The target is the bacterial endoribonuclease YbeY.

Target sequence: MSDNTFSLSSTIAHYPTFPYREMKDAILGKKYELSVAFVGTARAQKLNVAYRQKTYVPNVLSFPLDDAHGEIYLCPEIAYPEAKDFNLTKDGYIAFLFIHGLLHLKGHDHGATMEALEQRYMKRFNIA

Starting minibinder: MSLYEKFKKVIKEVSDPEDRLREARKLLREAEKNAKDNPNDKEKLKEYKEVFREFYYYVLADRV

In silico complex, binder last:
């Protein structure tokens, strides 16, 4: 409905199908403006170098541009091998990383509260 | 040295990111196996939870 508050793009051929807008709306609210991009390893690494001065390829990056506007970048190629370490399917792990990024944009840091919220939203959206 | 202490040492001291992740993953898998092999051992379960949490923090520290 309001396309001004959610955009999704991809520079890669395939990424998992989930209700990304609904997940964003549930966690950040409908008025929060989120841009999501699925990227390959080269672009993910360049972003990490440019913004965090780190040379490894990140699985997810979250950029809070202001209080109601942010960006999330996801790299399935680096993420997929990590899924079994979290006891998740490959696609489920991508959704988990997206939820993780959303919670960071909401202002949460790592800790028990964030972990509980991740489990709640994973269950709500039936992610495995 | 506990698997938790070994895990923290790997994160702190292994400089190559790919080696560091590989070693961290090995410790996570060992802690998981110990807990699964000893389901009535509360200390093995606690150790797995601690190592998993540190792995979680290490892998998912990806924001600006």
């Amino acid at each position: 409905m309001s396309d001004n508050t959610f955009s999704l793009s991809s520079t890669i051929a395939h990424y998992p199908t989930f209700p990304y807008r609904e997940m964003k709306d549930a966690i950040l609210g409908k008025k929060y403006e989120l841009s999501v991009a699925f990227v390959g390893t080269a672009r993910a690494q360049k972003l990490n170098v440019a913004y965090r001065q780190k040379t490894y390829v990140p699985n997810v990056l979250s950029f809070p541009l202001d209080d109601a506007h942010g960006e999330i970048y996801l790299c399935p190629e680096i993420a997929y091998p990590e899924a079994k370490d979290f006891n998740l399917t490959k696609d489920g792990y991508i959704a988990f990383l997206f939820i993780h990024g959303l919670l960071h944009l909401k202002g949460h840091d790592h800790g028990a509260t964030m972990e509980a919220l991740e489990q709640r939203y994973m269950k709500r959206f039936n992610i495995a | 040295m506990s698997l938790y202490e070994k895990f923290k040492k790997v994160i702190k001291e292994v400089s190559d990111p790919e080696d560091r992740l590989r070693e961290a993953r090995k410790l996570l898998r060992e802690a998981e196996k110990n807990a699964k092999d000893n389901p009535n051992d509360k200390e093995k379960l606690k150790e797995y939870k601690e190592v998993f949490r540190e792995f979680y923090y290490y892998v998912l520290a990806d924001r600006v």

All structures and binding effects here are computed, not measured.

## Variant 1

The starting binder has no reliable pose, so its Phe55, in helix 3, has no assignable contacts. Is F55Y a good or bad idea?

Result: A good idea; predicted affinity rises. Tyr55 packs against target Asp85 and Phe86 and hydrogen-bonds to Asp85, so the added hydroxyl probably helps anchor the binder. This becomes the running best.

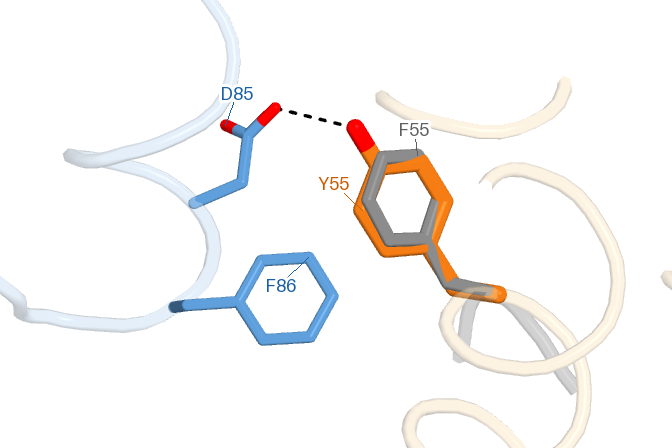
F55Y beside target Asp85 and Phe86, with the old side chain gray, the new one orange and target residues blue. These views use one predicted model apiece and draw its polar contacts as dashes; a bond that most other predictions lack is treated as absent in the text.

## Variant 2

Binder Arg29 grazes target Asp85, Tyr55 hydrogen-bonds to it, and Ala61's backbone bonds to target Arg52. Should R29E, Y55F and A61I bind worse than the running best?

Result: Yes, far worse in the prediction, with no dependable pose. Removing the hydroxyl and placing an acid near Asp85 are both plausible causes.

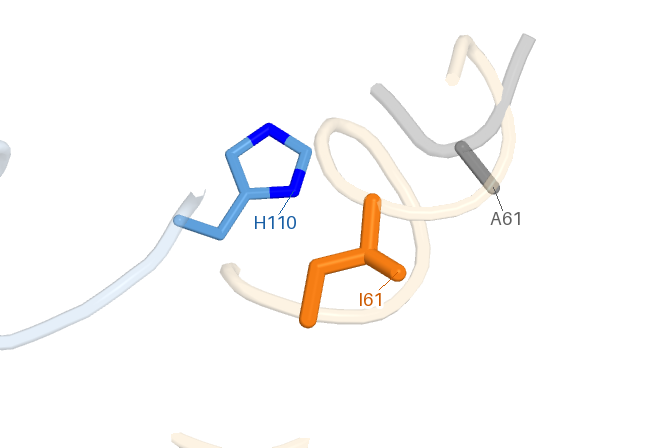
A61I with target His110.

## Variant 3

In binder helix 3, Tyr48 brushes target Asn87, Tyr57 rests on His110, and Leu60 contacts Phe96, Leu97 and His100. After Y48R, Y57F and L60M, how well does it bind?

Result: Probably much less well. The model cannot place it confidently, and no single mutation can be blamed.

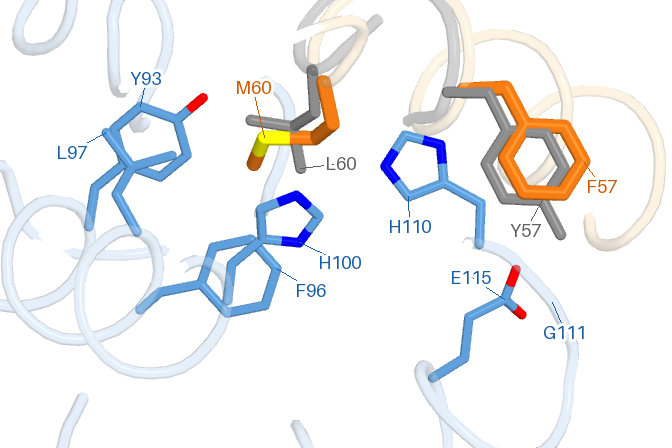
L60M and Y57F near target Phe96, Leu97, His100 and His110.

## Variant 4

Binder Arg29 skims target Asp85, and Tyr57 lies against His110. Do R29Y and Y57L make binding tighter, looser or the same?

Result: About the same, as computed. Tyr29 packs against and hydrogen-bonds to Asp85, while Leu57 keeps the His110 contact, suggesting that contact needs no ring. Neither mutation is kept.

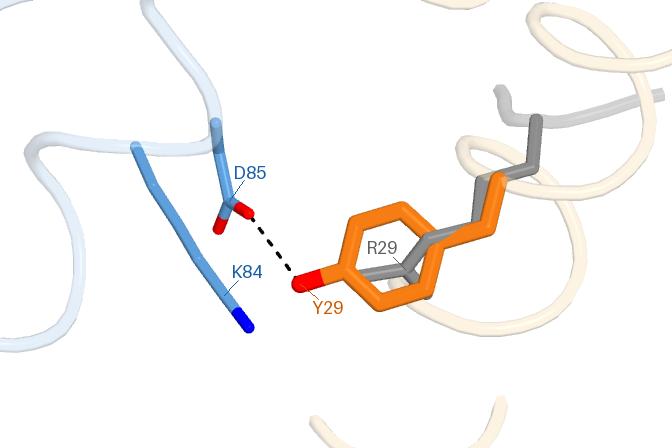
R29Y with target Lys84 and Asp85.

## Variant 5

Binder loop residue Asn40 has no lasting target contact; Val59 touches target Phe86 and bonds through its backbone to Asn59. Are N40K and V59I a good idea?

Result: Yes, modelled affinity rises, and both are kept. Ile59 retains those contacts and also reaches target Glu82. Lys40 stays off the interface, so isoleucine's extra carbon is the likelier, though unproven, contributor.

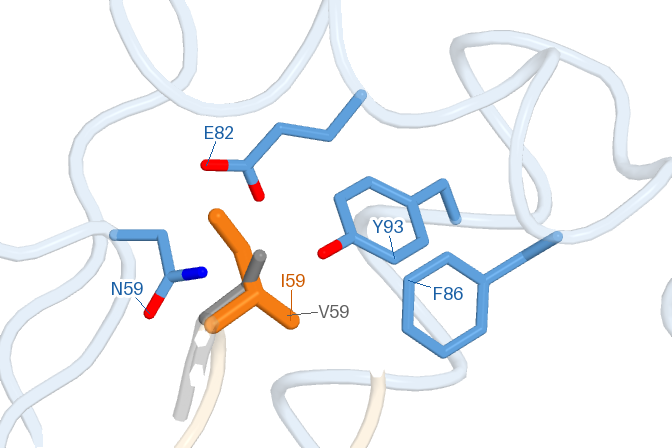
V59I among target Asn59, Glu82, Phe86 and Tyr93.

## Variant 6

In binder helix 2, Arg25 forms a salt bridge with target Asp85, and Glu32 lightly touches Asn87. Should R25M with E32K weaken binding?

Result: Yes, it is predicted to be far weaker, without a settled pose. Losing the salt bridge may be more than this design can afford.

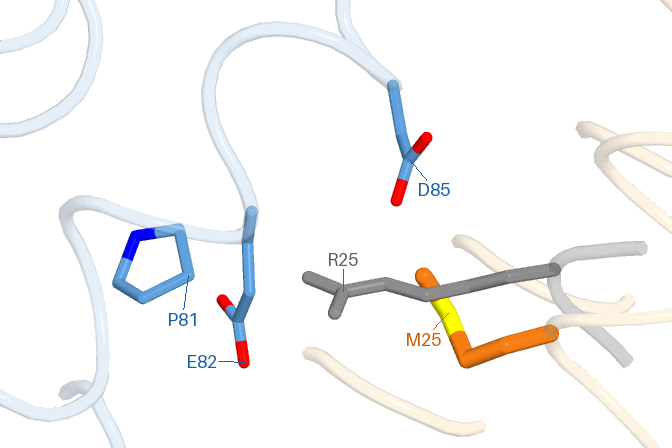
R25M with target Pro81, Glu82 and Asp85.

## Variant 7

Binder Arg53 pairs with target Glu115, Tyr55 holds Asp85 and Phe86, and Leu60 contacts Phe96, His100 and His110. Binder Arg63 bonds to target Asn59 and Val60, near the like-charged Arg52. How does binding fare after R53M, Y55R, L60F and R63Q?

Result: Probably far worse; no reliable pose emerges. Four interface residues change together, obscuring the cause.

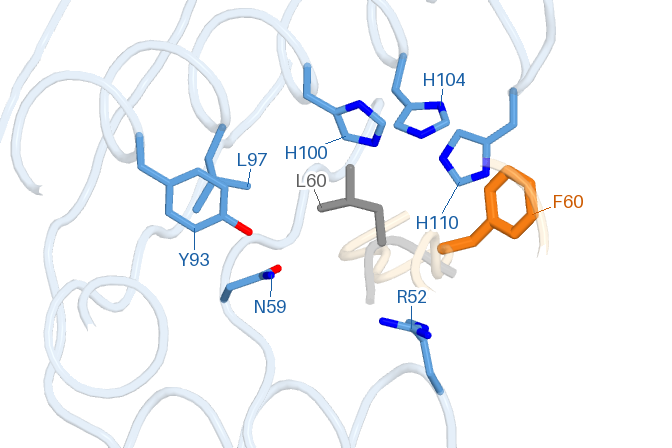
L60F, laid onto the earlier pose, near target Tyr93, Leu97, His100 and His110.

## Variant 8

Binder Tyr56 contacts target Phe96 and Glu115 and hydrogen-bonds to Glu118. Ala61's backbone bonds to the target's own Tyr56, and Arg63 to Asn59 and Val60. What is the verdict on Y56S, A61Y and R63Y?

Result: Looser, by prediction. Ser56 touches only target Phe86, Tyr61 engages Arg52, and Tyr63 lies on Pro64 and His104. Serine seems too short to reach the glutamates, and Arg63's lost hydrogen bonds may matter too.

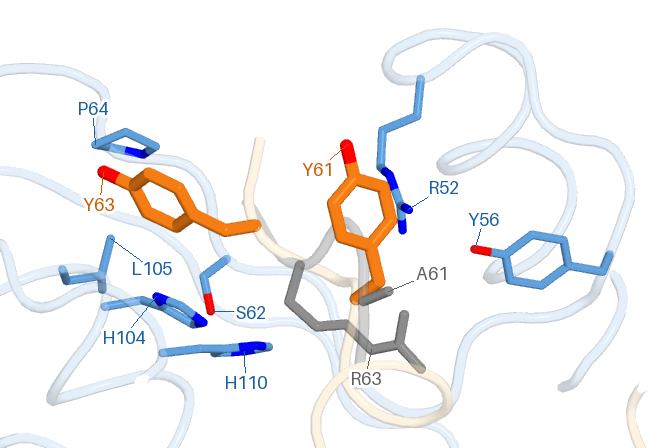
R63Y and A61Y near target Arg52, Pro64 and His104.

## Variant 9

Binder Leu28 rests on target Asp85, Tyr57 engages His110 and Glu115, and Arg63 bonds to Asn59 and Val60. Are L28V, Y57R and R63L good or bad for binding?

Result: Bad; predicted binding drops. Val28 loses contact, Arg57 keeps only His110, and Leu63 lies against target Ser62, Pro64 and His104. Binder Tyr55 also leaves Phe86. The new packing apparently cannot replace what is lost.

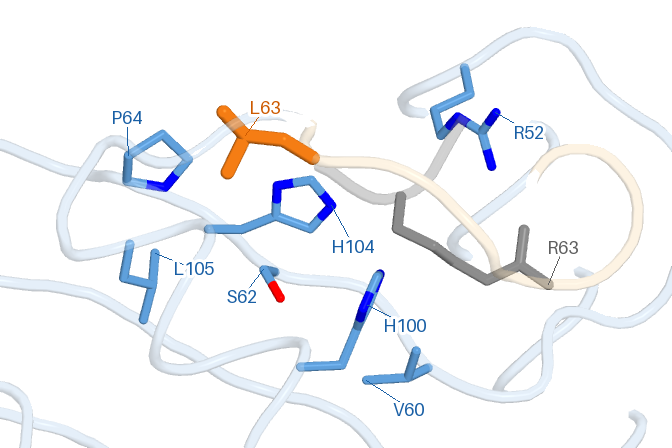
R63L near target Ser62, Pro64 and His104.

## Variant 10

Binder Arg25 pairs with target Asp85, Leu60 sits against Phe96 and His100, Arg63 bonds to Asn59 and Val60, and Val64 touches Arg52. Should R25M, L60F, R63K and V64T bind worse than the running best?

Result: Yes, far worse as modelled, with no trustworthy pose. The salt bridge is removed, and phenylalanine may crowd the site that leucine fills.

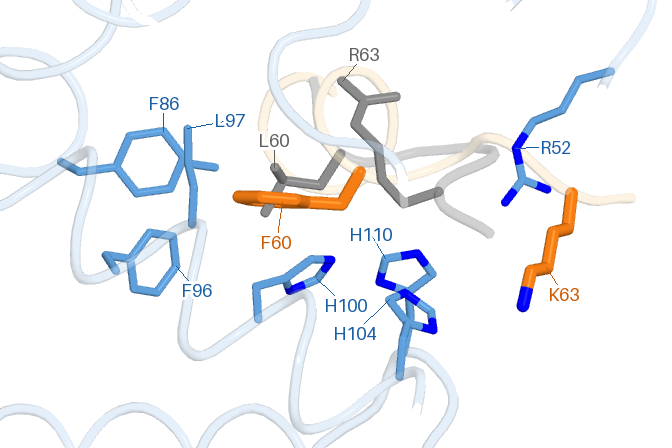
L60F and R63K near target Arg52, Phe96, His100 and His110.

## Variant 11

In the binder's loops, Ser15 makes no steady contact, Ala61's backbone bonds to target Tyr56, and Val64 touches Arg52. How well does it bind after S15K, A61G and V64D?

Result: Probably better, and all three carry forward. Asp64 hydrogen-bonds to target Thr55 and Tyr56, and binder Asp62 now touches Lys54. Gly61 keeps its backbone bond, while Lys15 remains uninvolved. A polar, flexible tail plausibly suits this target loop.

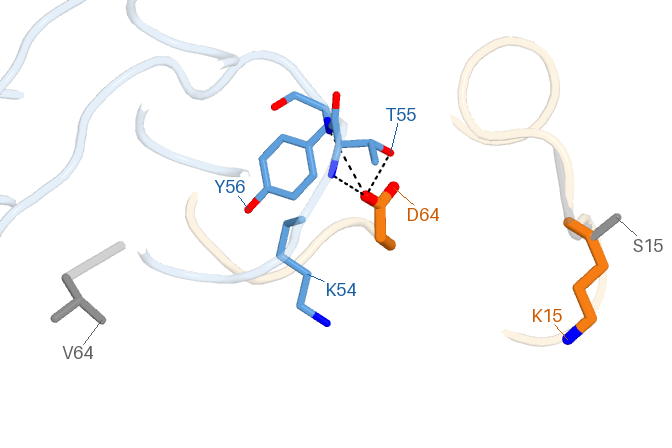
V64D and S15K, with the old binder laid onto the new pose, and target Lys54, Thr55 and Tyr56.

## Variant 12

Binder Arg25 still forms its salt bridge with target Asp85. Is binding tighter, looser or the same with R25M alone?

Result: Much looser, in the calculation. Met25 hardly reaches Asp85, and binder residues 56, 62 and 64 each lose a contact. This single mutation suggests that the charge pair steadies the whole interface in this design.

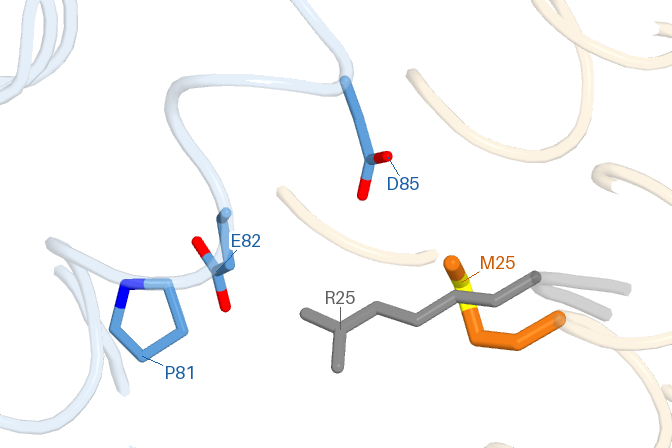
R25M beside target Pro81, Glu82 and Asp85.

## Variant 13

Binder Lys26 has no regular partner, Leu28 lies on target Asp85, and Glu32 grazes Asn87. Are K26A, L28N and E32K a good or bad idea?

Result: Neither, really; predicted binding holds steady, and none is kept. Lys32 hydrogen-bonds to target Asn87 and the Lys84 backbone, and Ala26 makes no contact. Weaker packing at binder Asn28, Tyr56 and Ile59 may offset the new bonds.

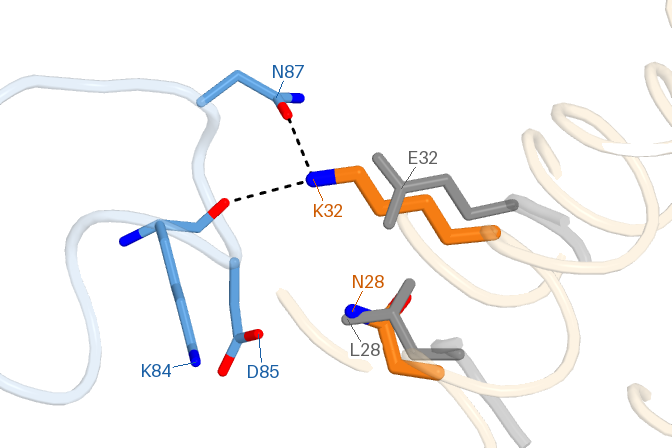
E32K and L28N with target Lys84, Asp85 and Asn87.

## Variant 14

Binder Lys8 and Leu21 lack steady contacts, and Leu28 touches target Asp85. Binder Tyr56 contacts Phe86, Phe96, His110 and Glu115 and hydrogen-bonds to Glu118. Should K8M, L21Y, L28N and Y56R weaken binding?

Result: No, it is expected to improve, and all four are kept. Arg56 forms salt bridges with both glutamates and still touches Phe86, while Tyr21 packs against and hydrogen-bonds to target Glu82. Met8 stays clear and Asn28 only brushes Asp85. The new polar bonds probably outweigh some lost packing, including that of binder Tyr55 and Ile59.

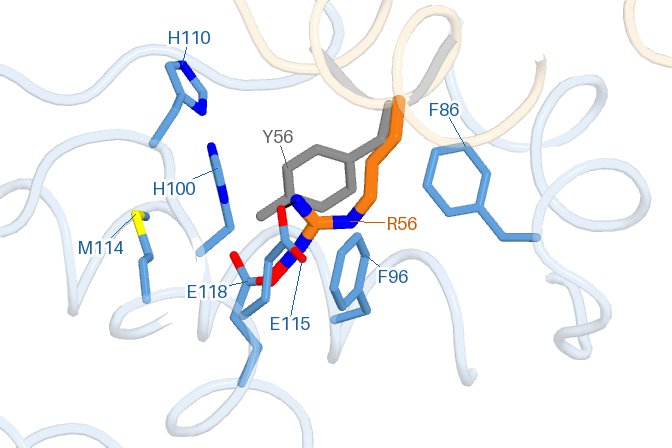
Y56R near target Phe86, Phe96, Glu115 and Glu118.

## Variant 15

Binder Arg22 has no stable contact, Arg25 bonds to target Asp85 and the Pro81 backbone, and Glu32 skims Asn87. After R22E, R25M and E32K, how well does it bind?

Result: Probably better, and all three are kept. Met25 packs against target Glu82, as Ile59 does once more. Lys32 bonds to Lys84's backbone and Asn87, while Glu22 makes no contact. Binder Arg29 now engages Pro81 and Asp85, apparently taking over from Arg25. That handover, in a binder now carrying Tyr21 and Arg56, may explain why the previously costly R25M is tolerated.

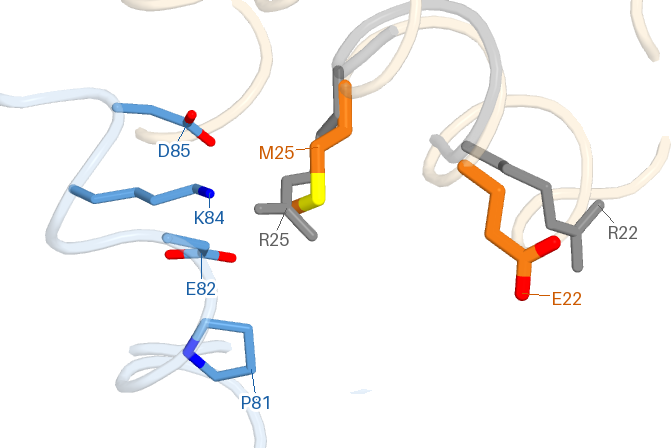
R25M and R22E near target Pro81, Glu82, Lys84 and Asp85.

## Variant 16

Binder Asn28 grazes target Asp85, Arg56 bridges Glu115 and Glu118, and Tyr57 brushes His110. What is the verdict on N28I, R56F and Y57L?

Result: Far looser, by prediction, with no dependable pose. Y57L was tolerated earlier, so suspicion falls mainly on Phe56, which offers the glutamates neither charge nor a hydrogen bond.

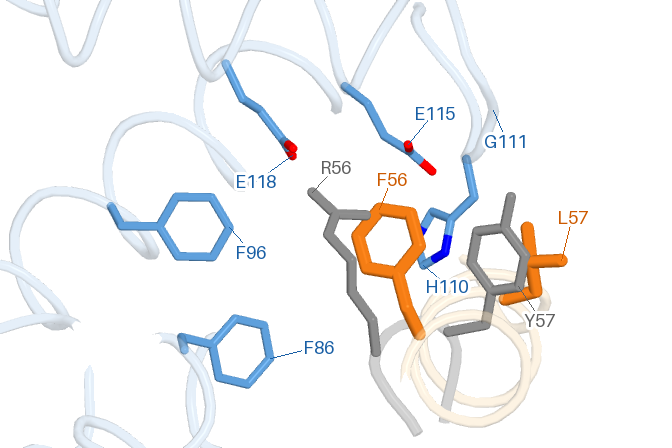
R56F and Y57L, laid onto the earlier pose, near target His110, Glu115 and Glu118.

## What this target wants

The best design is variant 15, which has a confidently modelled interface and is predicted to bind far better than the start.

Final sequence: MSLYEKFMKVIKEVKDPEDRYEEAMKLNREAKKNAKDNPKDKEKLKEYKEVFREYRYYILGDRD

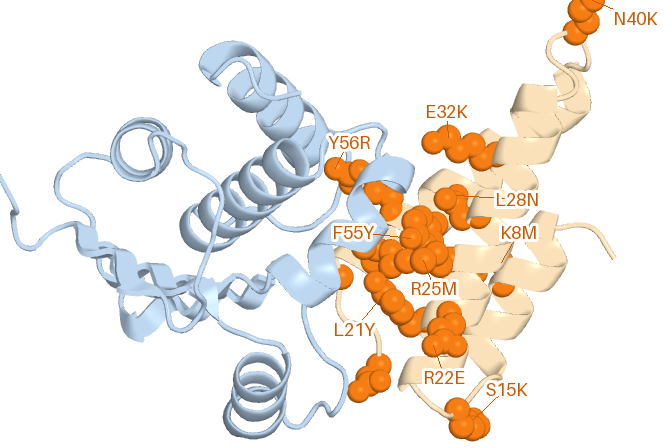
The final complex, with the target pale blue, the binder pale orange and side chains changed from the start as orange spheres.

The predictions favor hydrogen-bond donors and positive charges facing the target's acids. Binder Tyr55 and an arginine in helix 2, first at 25 and finally at 29, hold target Asp85. Binder Tyr21 meets Glu82, Arg53 and Arg56 pair with Glu115, and Arg56 also reaches Glu118. Binder Lys32 adds bonds around target Asn87.

Between these acids, the models favor hydrophobic packing: binder Phe52, Ile59 and Leu60 cover target Phe86, with Leu60 extending to Phe96 and His100. They also favor a polar tail, with binder Asp62 and Asp64 beside target Arg52 and Lys54, and Arg63 bonding to the same loop.

They argue against removing Tyr55's hydroxyl, leaving Asp85 without an arginine partner, or making binder position 56 short or nonpolar. Every replacement of Leu60 or Arg63 also fared worse in the predictions, though always alongside other mutations.